Substitutions in a nanobody against a Loigolactobacillus BFN domain-containing protein

The starting design was a 114-residue nanobody that sat across helical and strand surfaces of a BFN domain-containing protein from Loigolactobacillus, using all three CDR loops and part of its framework. The structures and every change in binding were predicted by computation, and none was confirmed by measurement.

Target sequence: MKQIAGTIMLFDDNGEPNFLVTEKADRYHLLLTTQEAHKTPLASILGMLKWQLGVDVTMLRLSELSNVIIRGNDVSLFVFKWGTLTPQQLADNIEKLRQAGYTFERPKKLRGLLAEIDMSGVPHFD

Starting nanobody: QVQLVESGGGLVQVGGSLRLSCVVSGSVSSIAVLGWYRQAPGKRREMVADISSSGSPRYAGSVKGRFTISRDNAKKTSYLQMNNVKPEDTGVYYCRLISPYIYWGQGTQVTVSS

The two are predicted to dock like this:
Amino acid sequence: MKQIAGTIMLFDDNGEPNFLVTEKADRYHLLLTTQEAHKTPLASILGMLKWQLGVDVTMLRLSELSNVIIRGNDVSLFVFKWGTLTPQQLADNIEKLRQAGYTFERPKKLRGLLAEIDMSGVPHFD
Amino acid sequence: QVQLVESGGGLVQVGGSLRLSCVVSGSVSSIAVLGWYRQAPGKRREMVADISSSGSPRYAGSVKGRFTISRDNAKKTSYLQMNNVKPEDTGVYYCRLISPYIYWGQGTQVTVSS
């Protein structure tokens, strides 16, 4: 069963990306789901965002898609960003993500999470 | 041009109280989230509390029940009321907002004396 991970980038005023994560048991986690029968990986992660989290997915744009290995599992990793939004549209989506326990964090705070991700085509030495 | 200015930091005795303020100035049409983070020496910056435009607060487990966040949308200001402070509350406290970019303040020092 293929695992699917996702995140959303939100930029600070210096242009640095922050990533959507949740914290459980002192660890940061991406959005996680599995590919549903009869759905693509993209449809599965968008379905999670729309139906479980209440996000308006029509405003998301895919920035990156990578096949990675996380703790020995093949994972499709989807990185989204928002397209053009009004401030109120952004606030509404962020409120829904906050209610689900998510926040945006800088890459340097996510070093533990990032160290667990093994990018396809890069030698793995653990 | 958006600026966040923290105030209210300083020395406080264990078990005491302190109130931090964060004033947002500049061209900001809507503020989705106002929050407080802190960084102790040698540690990562961590979330303390945040509050949405609708007034819905969140707290880190280490401060729940002791700290209260609020916001005044008309003044574009967030408040962090710190009660029953502990030595582990010592650190630099930063204000953060989201709208539409992420902005940070310069920080204010809180020192809890034992």
């Amino acid at each position: 069963m293929k695992q699917i991970a996702g995140t959303i980038m939100l930029f600070d005023d210096n242009g640095e990306p922050n990533f959507l994560v949740t914290e459980k048991a002192d660890r940061y986690h991406l959005l996680l789901t599995t590919q549903e029968a009869h759905k693509t990986p993209l449809a599965s992660i968008l379905g999670m965002l729309k139906w479980q989290l209440g996000v308006d997915v029509t405003m998301l744009r895919l920035s990156e898609l990578s096949n990675v290995i996380i703790r020995g599992n093949d994972v499709s990793l989807f990185v989204f960003k928002w397209g053009t939004l009004t401030p109120q549209q952004l606030a509404d989506n962020i409120e829904k993500l906050r209610q689900a326990g998510y926040t945006f964090e800088r890459p340097k705070k996510l070093r533990g999470l990032l160290a667990e991700i093994d990018m396809s085509g890069v030698p793995h030495f653990d | 041009q958006v600026q966040l200015v923290e105030s209210g930091g300083g020395l406080v005795q264990v078990g005491g109280s302190l109130r931090l303020s964060c004033v947002v100035s500049g061209s900001v049409s809507s503020i989705a989230v106002l929050g407080w983070y802190r960084q102790a020496p040698g540690k990562r910056r961590e979330m303390v509390a945040d509050i949405s435009s609708s007034g819905s607060p969140r707290y880190a487990g280490s401060v729940k029940g002791r700290f209260t966040i609020s916001r005044d949308n008309a003044k574009k200001t967030s408040y962090l009321q710190m009660n029953n402070v502990k030595p582990e509350d010592t650190g630099v406290y930063y204000c953060r907002l989201i709208s539409p970019y992420i902005y940070w303040g310069q920080g204010t020092q809180v020192t809890v004396s034992s």

Numbering is sequential along each chain, and residues belong to the nanobody unless marked as the target's. In CDR3, I102 lay against target L10, D12 and N18 and made backbone-to-backbone hydrogen bonds with target F11 and D13. CDR2 gathered around target R98, with D50 forming a salt bridge to it, while framework residues R44 and R45 hydrogen-bonded to target K109.

The first variant combined I31Y, S99Y and P100L, and came out ahead in the prediction, becoming the working design. None of the old residues had much hold on the target, whereas all three new ones rested on target P87, with Y31 also reaching target Q88. Covering this exposed proline ring probably outweighed the contacts that A32 and V33 lost with target A91 and R98, though no single substitution could be credited.

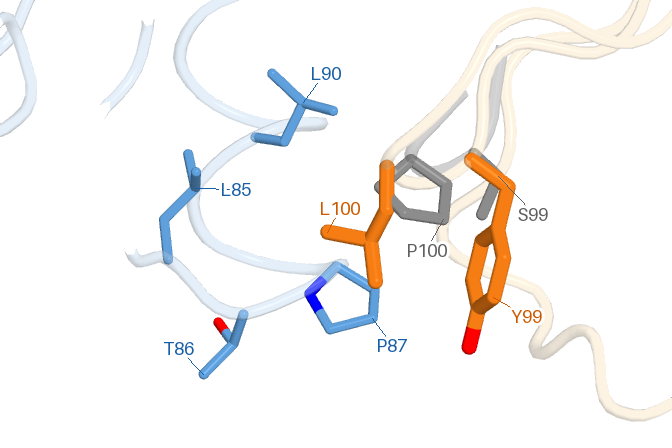
P100L and S99Y near target P87 and L90, with old side chains gray, new ones orange and target residues blue. These views use one predicted model apiece and draw its polar contacts as dashes; the description keeps to bonds found in a majority of the models.

With D50Y and I102V, the design fell far behind in the prediction. No reliable pose emerged, so only the old contacts offered clues. Tyrosine removed the charge that paired with target R98, and valine shortened the side chain lying on target L10. Either could have been responsible.

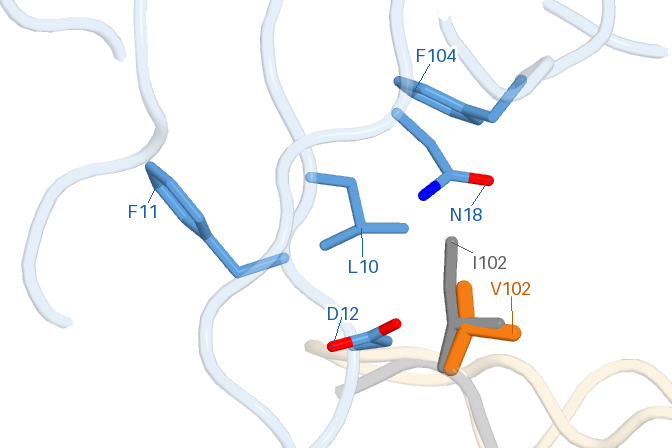
I102V laid onto the earlier pose, beside target L10, D12 and N18.

Y31S with V33I came out about level and was not kept. Serine retained the contact with target Q88 but let go of target P87, while isoleucine settled against target I94, which valine had only grazed. A small loss and a small gain may have cancelled.

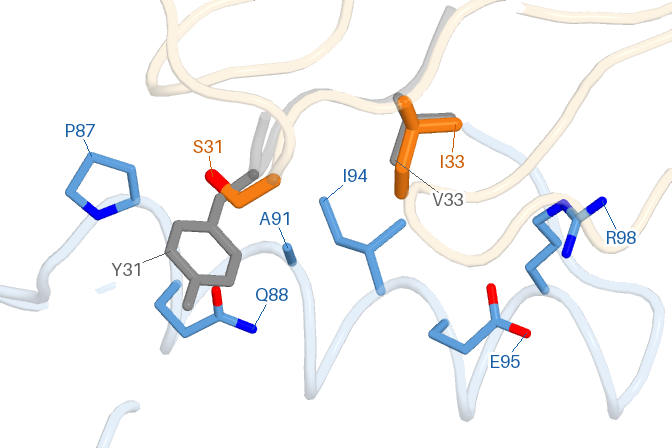
Y31S and V33I with target P87, Q88 and I94.

Next came V33S, D50Y and I102M, which finished far behind the working design in the prediction and could not be placed with confidence. V33 had only brushed target I94 and R98, so the likelier causes were the missing salt bridge or the exchange of a well-seated, branched isoleucine for a flexible methionine.

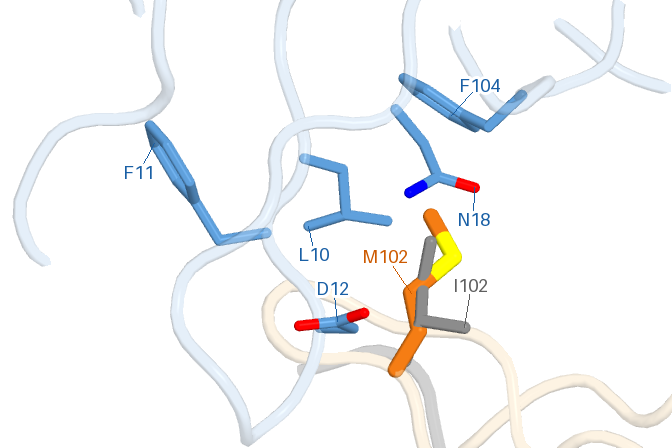
I102M overlaid on the earlier pose, near target L10, N18 and F104.

I51M and R96V together came out behind in the prediction. Position 51 stayed at the fringe of target R98, but valine could not replace the hydrogen bond from R96 to the backbone of target F104, a plausible reason for the decline. Contacts also shifted elsewhere: Y31 left target P87 and Q88, A32 met target A91 and I94, and R45 leaned on target R106.

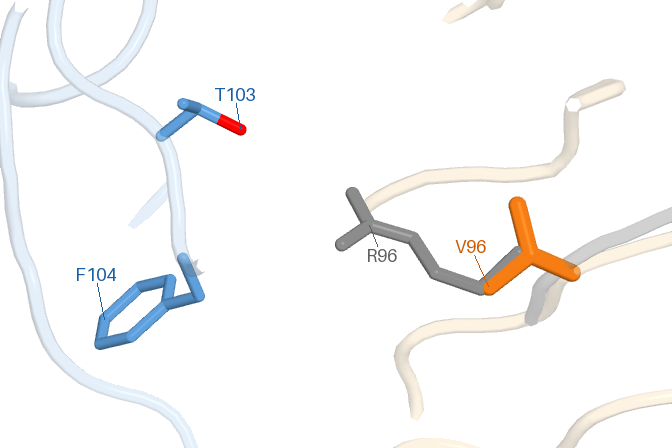
R96V beside target T103 and F104.

Pairing D50Y with I51T put the variant far behind in the prediction, without a dependable pose. Since I51 had hardly touched the target, suspicion fell again on placing a bulky, neutral ring where aspartate had countered the charge of target R98. D50Y was never tried alone, however.

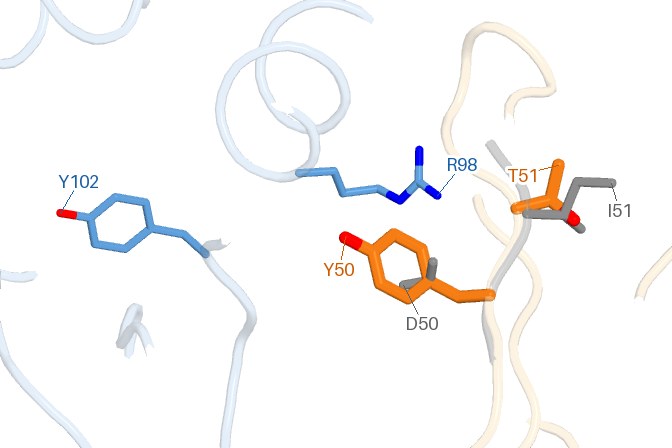
D50Y and I51T placed on the earlier pose, with target R98 and Y102.

The combination of I51E, Y99F and Y103F came out far behind in the prediction, and its placement was uncertain. The tyrosines had rested on target P87 and D13, and phenylalanine preserved their rings, so the contacts gave no clear explanation. Position 51 usually faces into a nanobody's core, where a charged glutamate might have disturbed the fold beneath CDR2.

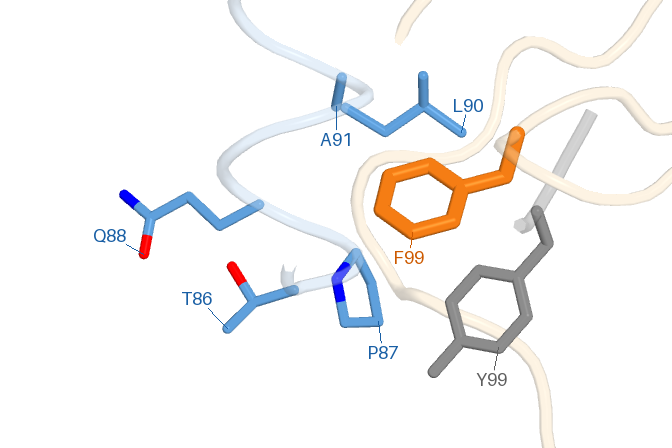
Y99F superimposed on the earlier pose, near target P87, Q88 and L90.

S29L, S53W and Y101F left the prediction essentially unchanged and were not carried forward. Leucine found no steady partner, and tryptophan merely skimmed target A91 and D92. F101 lay on target F11 and D12 just as tyrosine had, suggesting that the hydroxyl mattered little. Elsewhere, V33 regained target R98 and S52 lost its hydrogen bond to target E95.

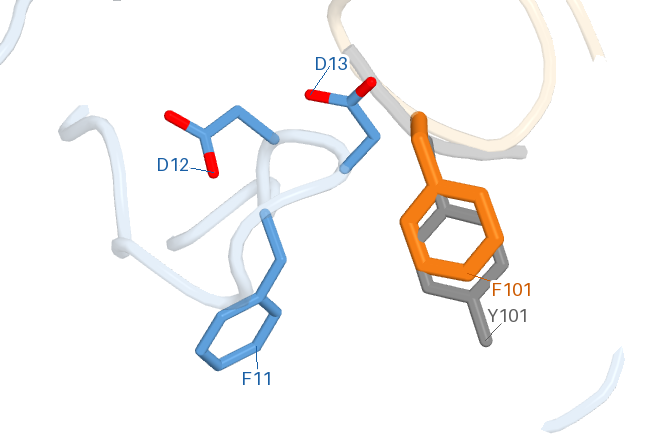
Y101F alongside target F11, D12 and D13.

A variant carrying R96T and I102V landed far behind in the prediction, with no convincing pose. Threonine was probably too short to reach the backbone of target F104, and valine offered less surface to target L10, D12 and N18. Two holds on the target's strands may thus have weakened at once.

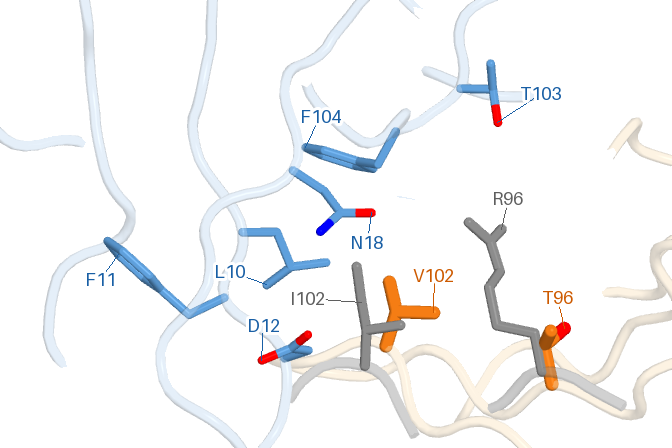
R96T and I102V set on the earlier pose, with target L10, N18 and F104.

V33L and P57T came out ahead in the prediction, and both entered the working design. Leucine reached far enough to lie against target R98, while position 57 remained marginal. D50 added close packing to its salt bridge and S56 gained another hydrogen bond to the same arginine, although S52 lost its bond to target E95. Arginine has a nonpolar stem as well as a charged tip, and enclosing both more snugly may have produced the gain.

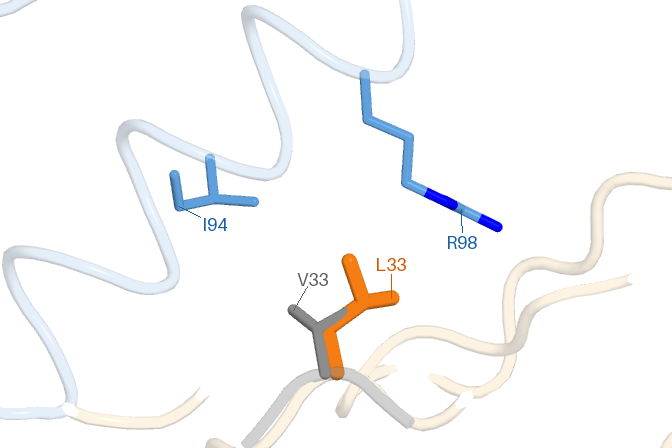
V33L next to target I94 and R98.

Against this new working design, I98F with I102M came out far behind in the prediction. Both isoleucines had pressed on target L10, and the variant had no trustworthy pose. A wider ring and a longer chain may have fitted poorly in a space suited to compact, branched side chains.

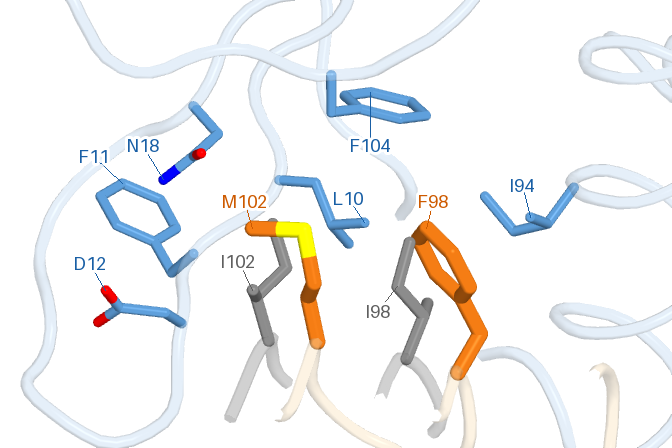
I98F and I102M near target L10, I94 and F104.

The prediction placed Y31F, R58E and Y101V far behind, leaving the pose unresolved. R58 had lain against target R98 despite their like charges and had donated a hydrogen bond to the backbone of target Y102. Glutamate offered a complementary charge but could not donate that bond, which may have mattered more. The changes at 31, beside target P87, and 101, beside target F11, could also have contributed.

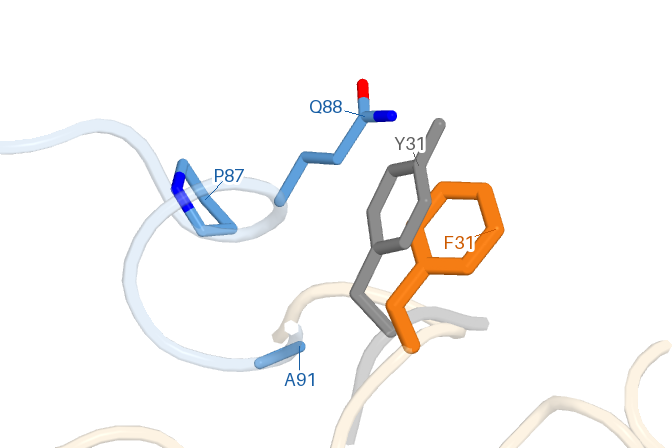
Y31F mapped onto the earlier pose, by target P87, Q88 and A91.

S52G and Y101K moved the design ahead in the prediction and were both kept. Position 52 remained only loosely in touch with the target, and lysine gave up the ring's close contact with target F11 and D12. S56 gained a hydrogen bond to target E95, while D50 lost its extra packing but kept the salt bridge. Lysine may have suited the negative charge of target D12 and D13 even without a direct pairing, or glycine may have let CDR2 settle differently.

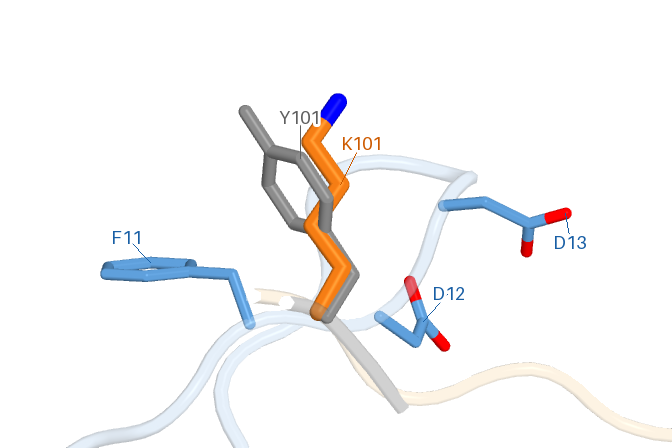
Y101K near target F11, D12 and D13.

Adding S56G and Y103A left the variant behind in the prediction. Glycine kept the backbone hydrogen bond to target R98 but lost the hydroxyl's bonds to target E95 and R98, and alanine scarcely reached target D13, where tyrosine had rested. A new bond from the S53 backbone to target E95 apparently did not compensate.

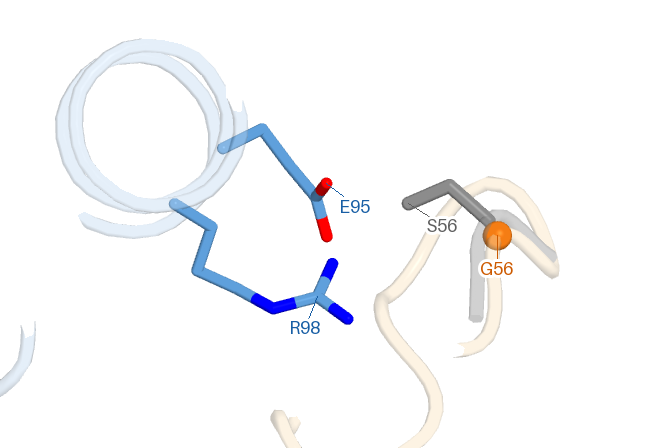
S56G beside target E95 and R98.

S56E together with R58S came out far behind in the prediction and yielded no reliable complex. Glutamate might have attracted target R98, but it also put a negative charge near target E95, where serine had bonded to both. Serine at 58 was probably too short to cover target R98 or reach the backbone of target Y102.

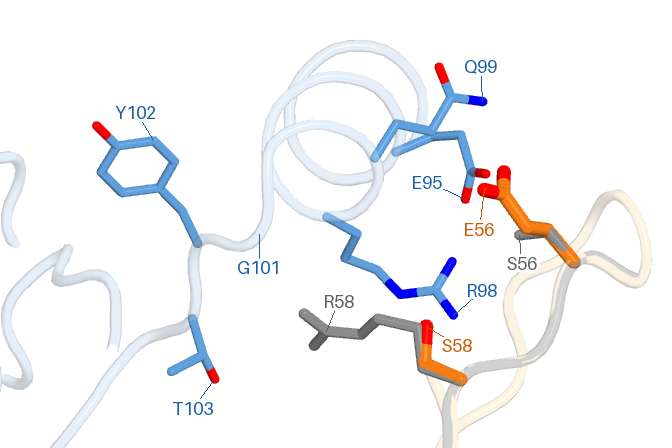
S56E and R58S laid over the earlier pose, with target E95, R98 and Y102.

For R58Y, L100I and I102Q, the result lay far behind in the prediction, again without a settled pose. The variant replaced the arginine that had bonded to target Y102, altered the branching against target P87 and brought a polar amide to target L10. Any of these could have hurt.

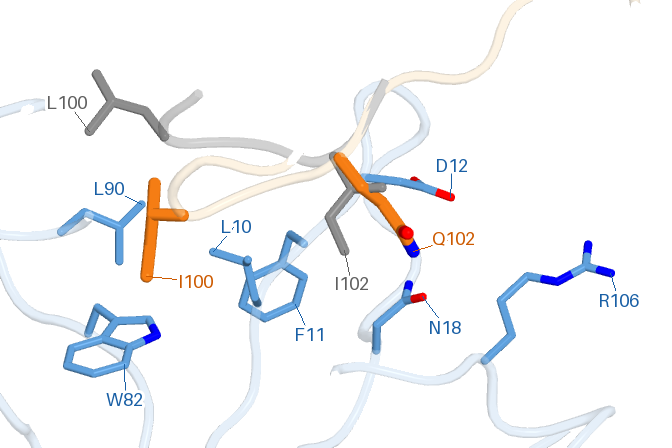
I102Q and L100I overlaid on the earlier pose, near target L10, N18 and L90.

The best design overall carried I31Y, V33L, S52G, P57T, S99Y, P100L and Y101K. It came out far ahead of the start in the prediction, with a confidently modelled interface.

Final nanobody: QVQLVESGGGLVQVGGSLRLSCVVSGSVSSYALLGWYRQAPGKRREMVADIGSSGSTRYAGSVKGRFTISRDNAKKTSYLQMNNVKPEDTGVYYCRLIYLKIYWGQGTQVTVSS

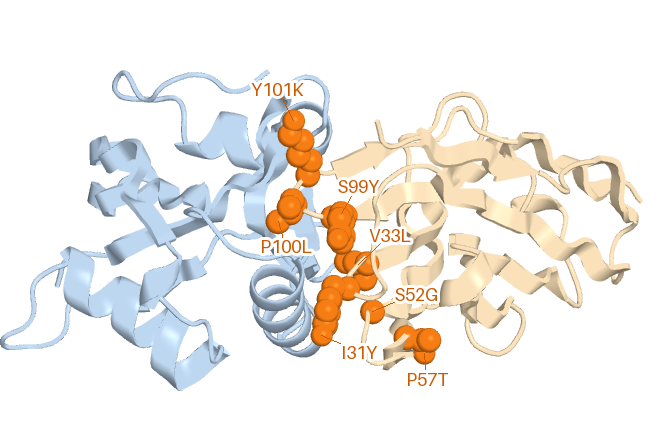
The final complex, with the target pale blue, the nanobody pale orange and side chains changed from the start shown as orange spheres.

For this target, the predictions favor surrounding target R98 with an acid at 50, a leucine at 33, a small hydroxyl side chain at 56 that also reaches target E95, and an arginine at 58 that bonds to the target backbone. On the strands, they favor isoleucines at 98 and 102 against target L10 and a long hydrogen-bond donor at 96, supported by Y103 on target D13 and the untested framework arginines at target K109. Target P87 appears to suit aromatic or sizeable nonpolar side chains at 31, 99 and 100, with some latitude at 31. Position 101 needs no ring and accepts a positive charge.

The predictions argue against replacing D50, R58, R96 or I102, or exchanging S56 for glycine or glutamate. Every variant that did so came out behind, although each carried more than one substitution, so the blame on any one position remains an inference.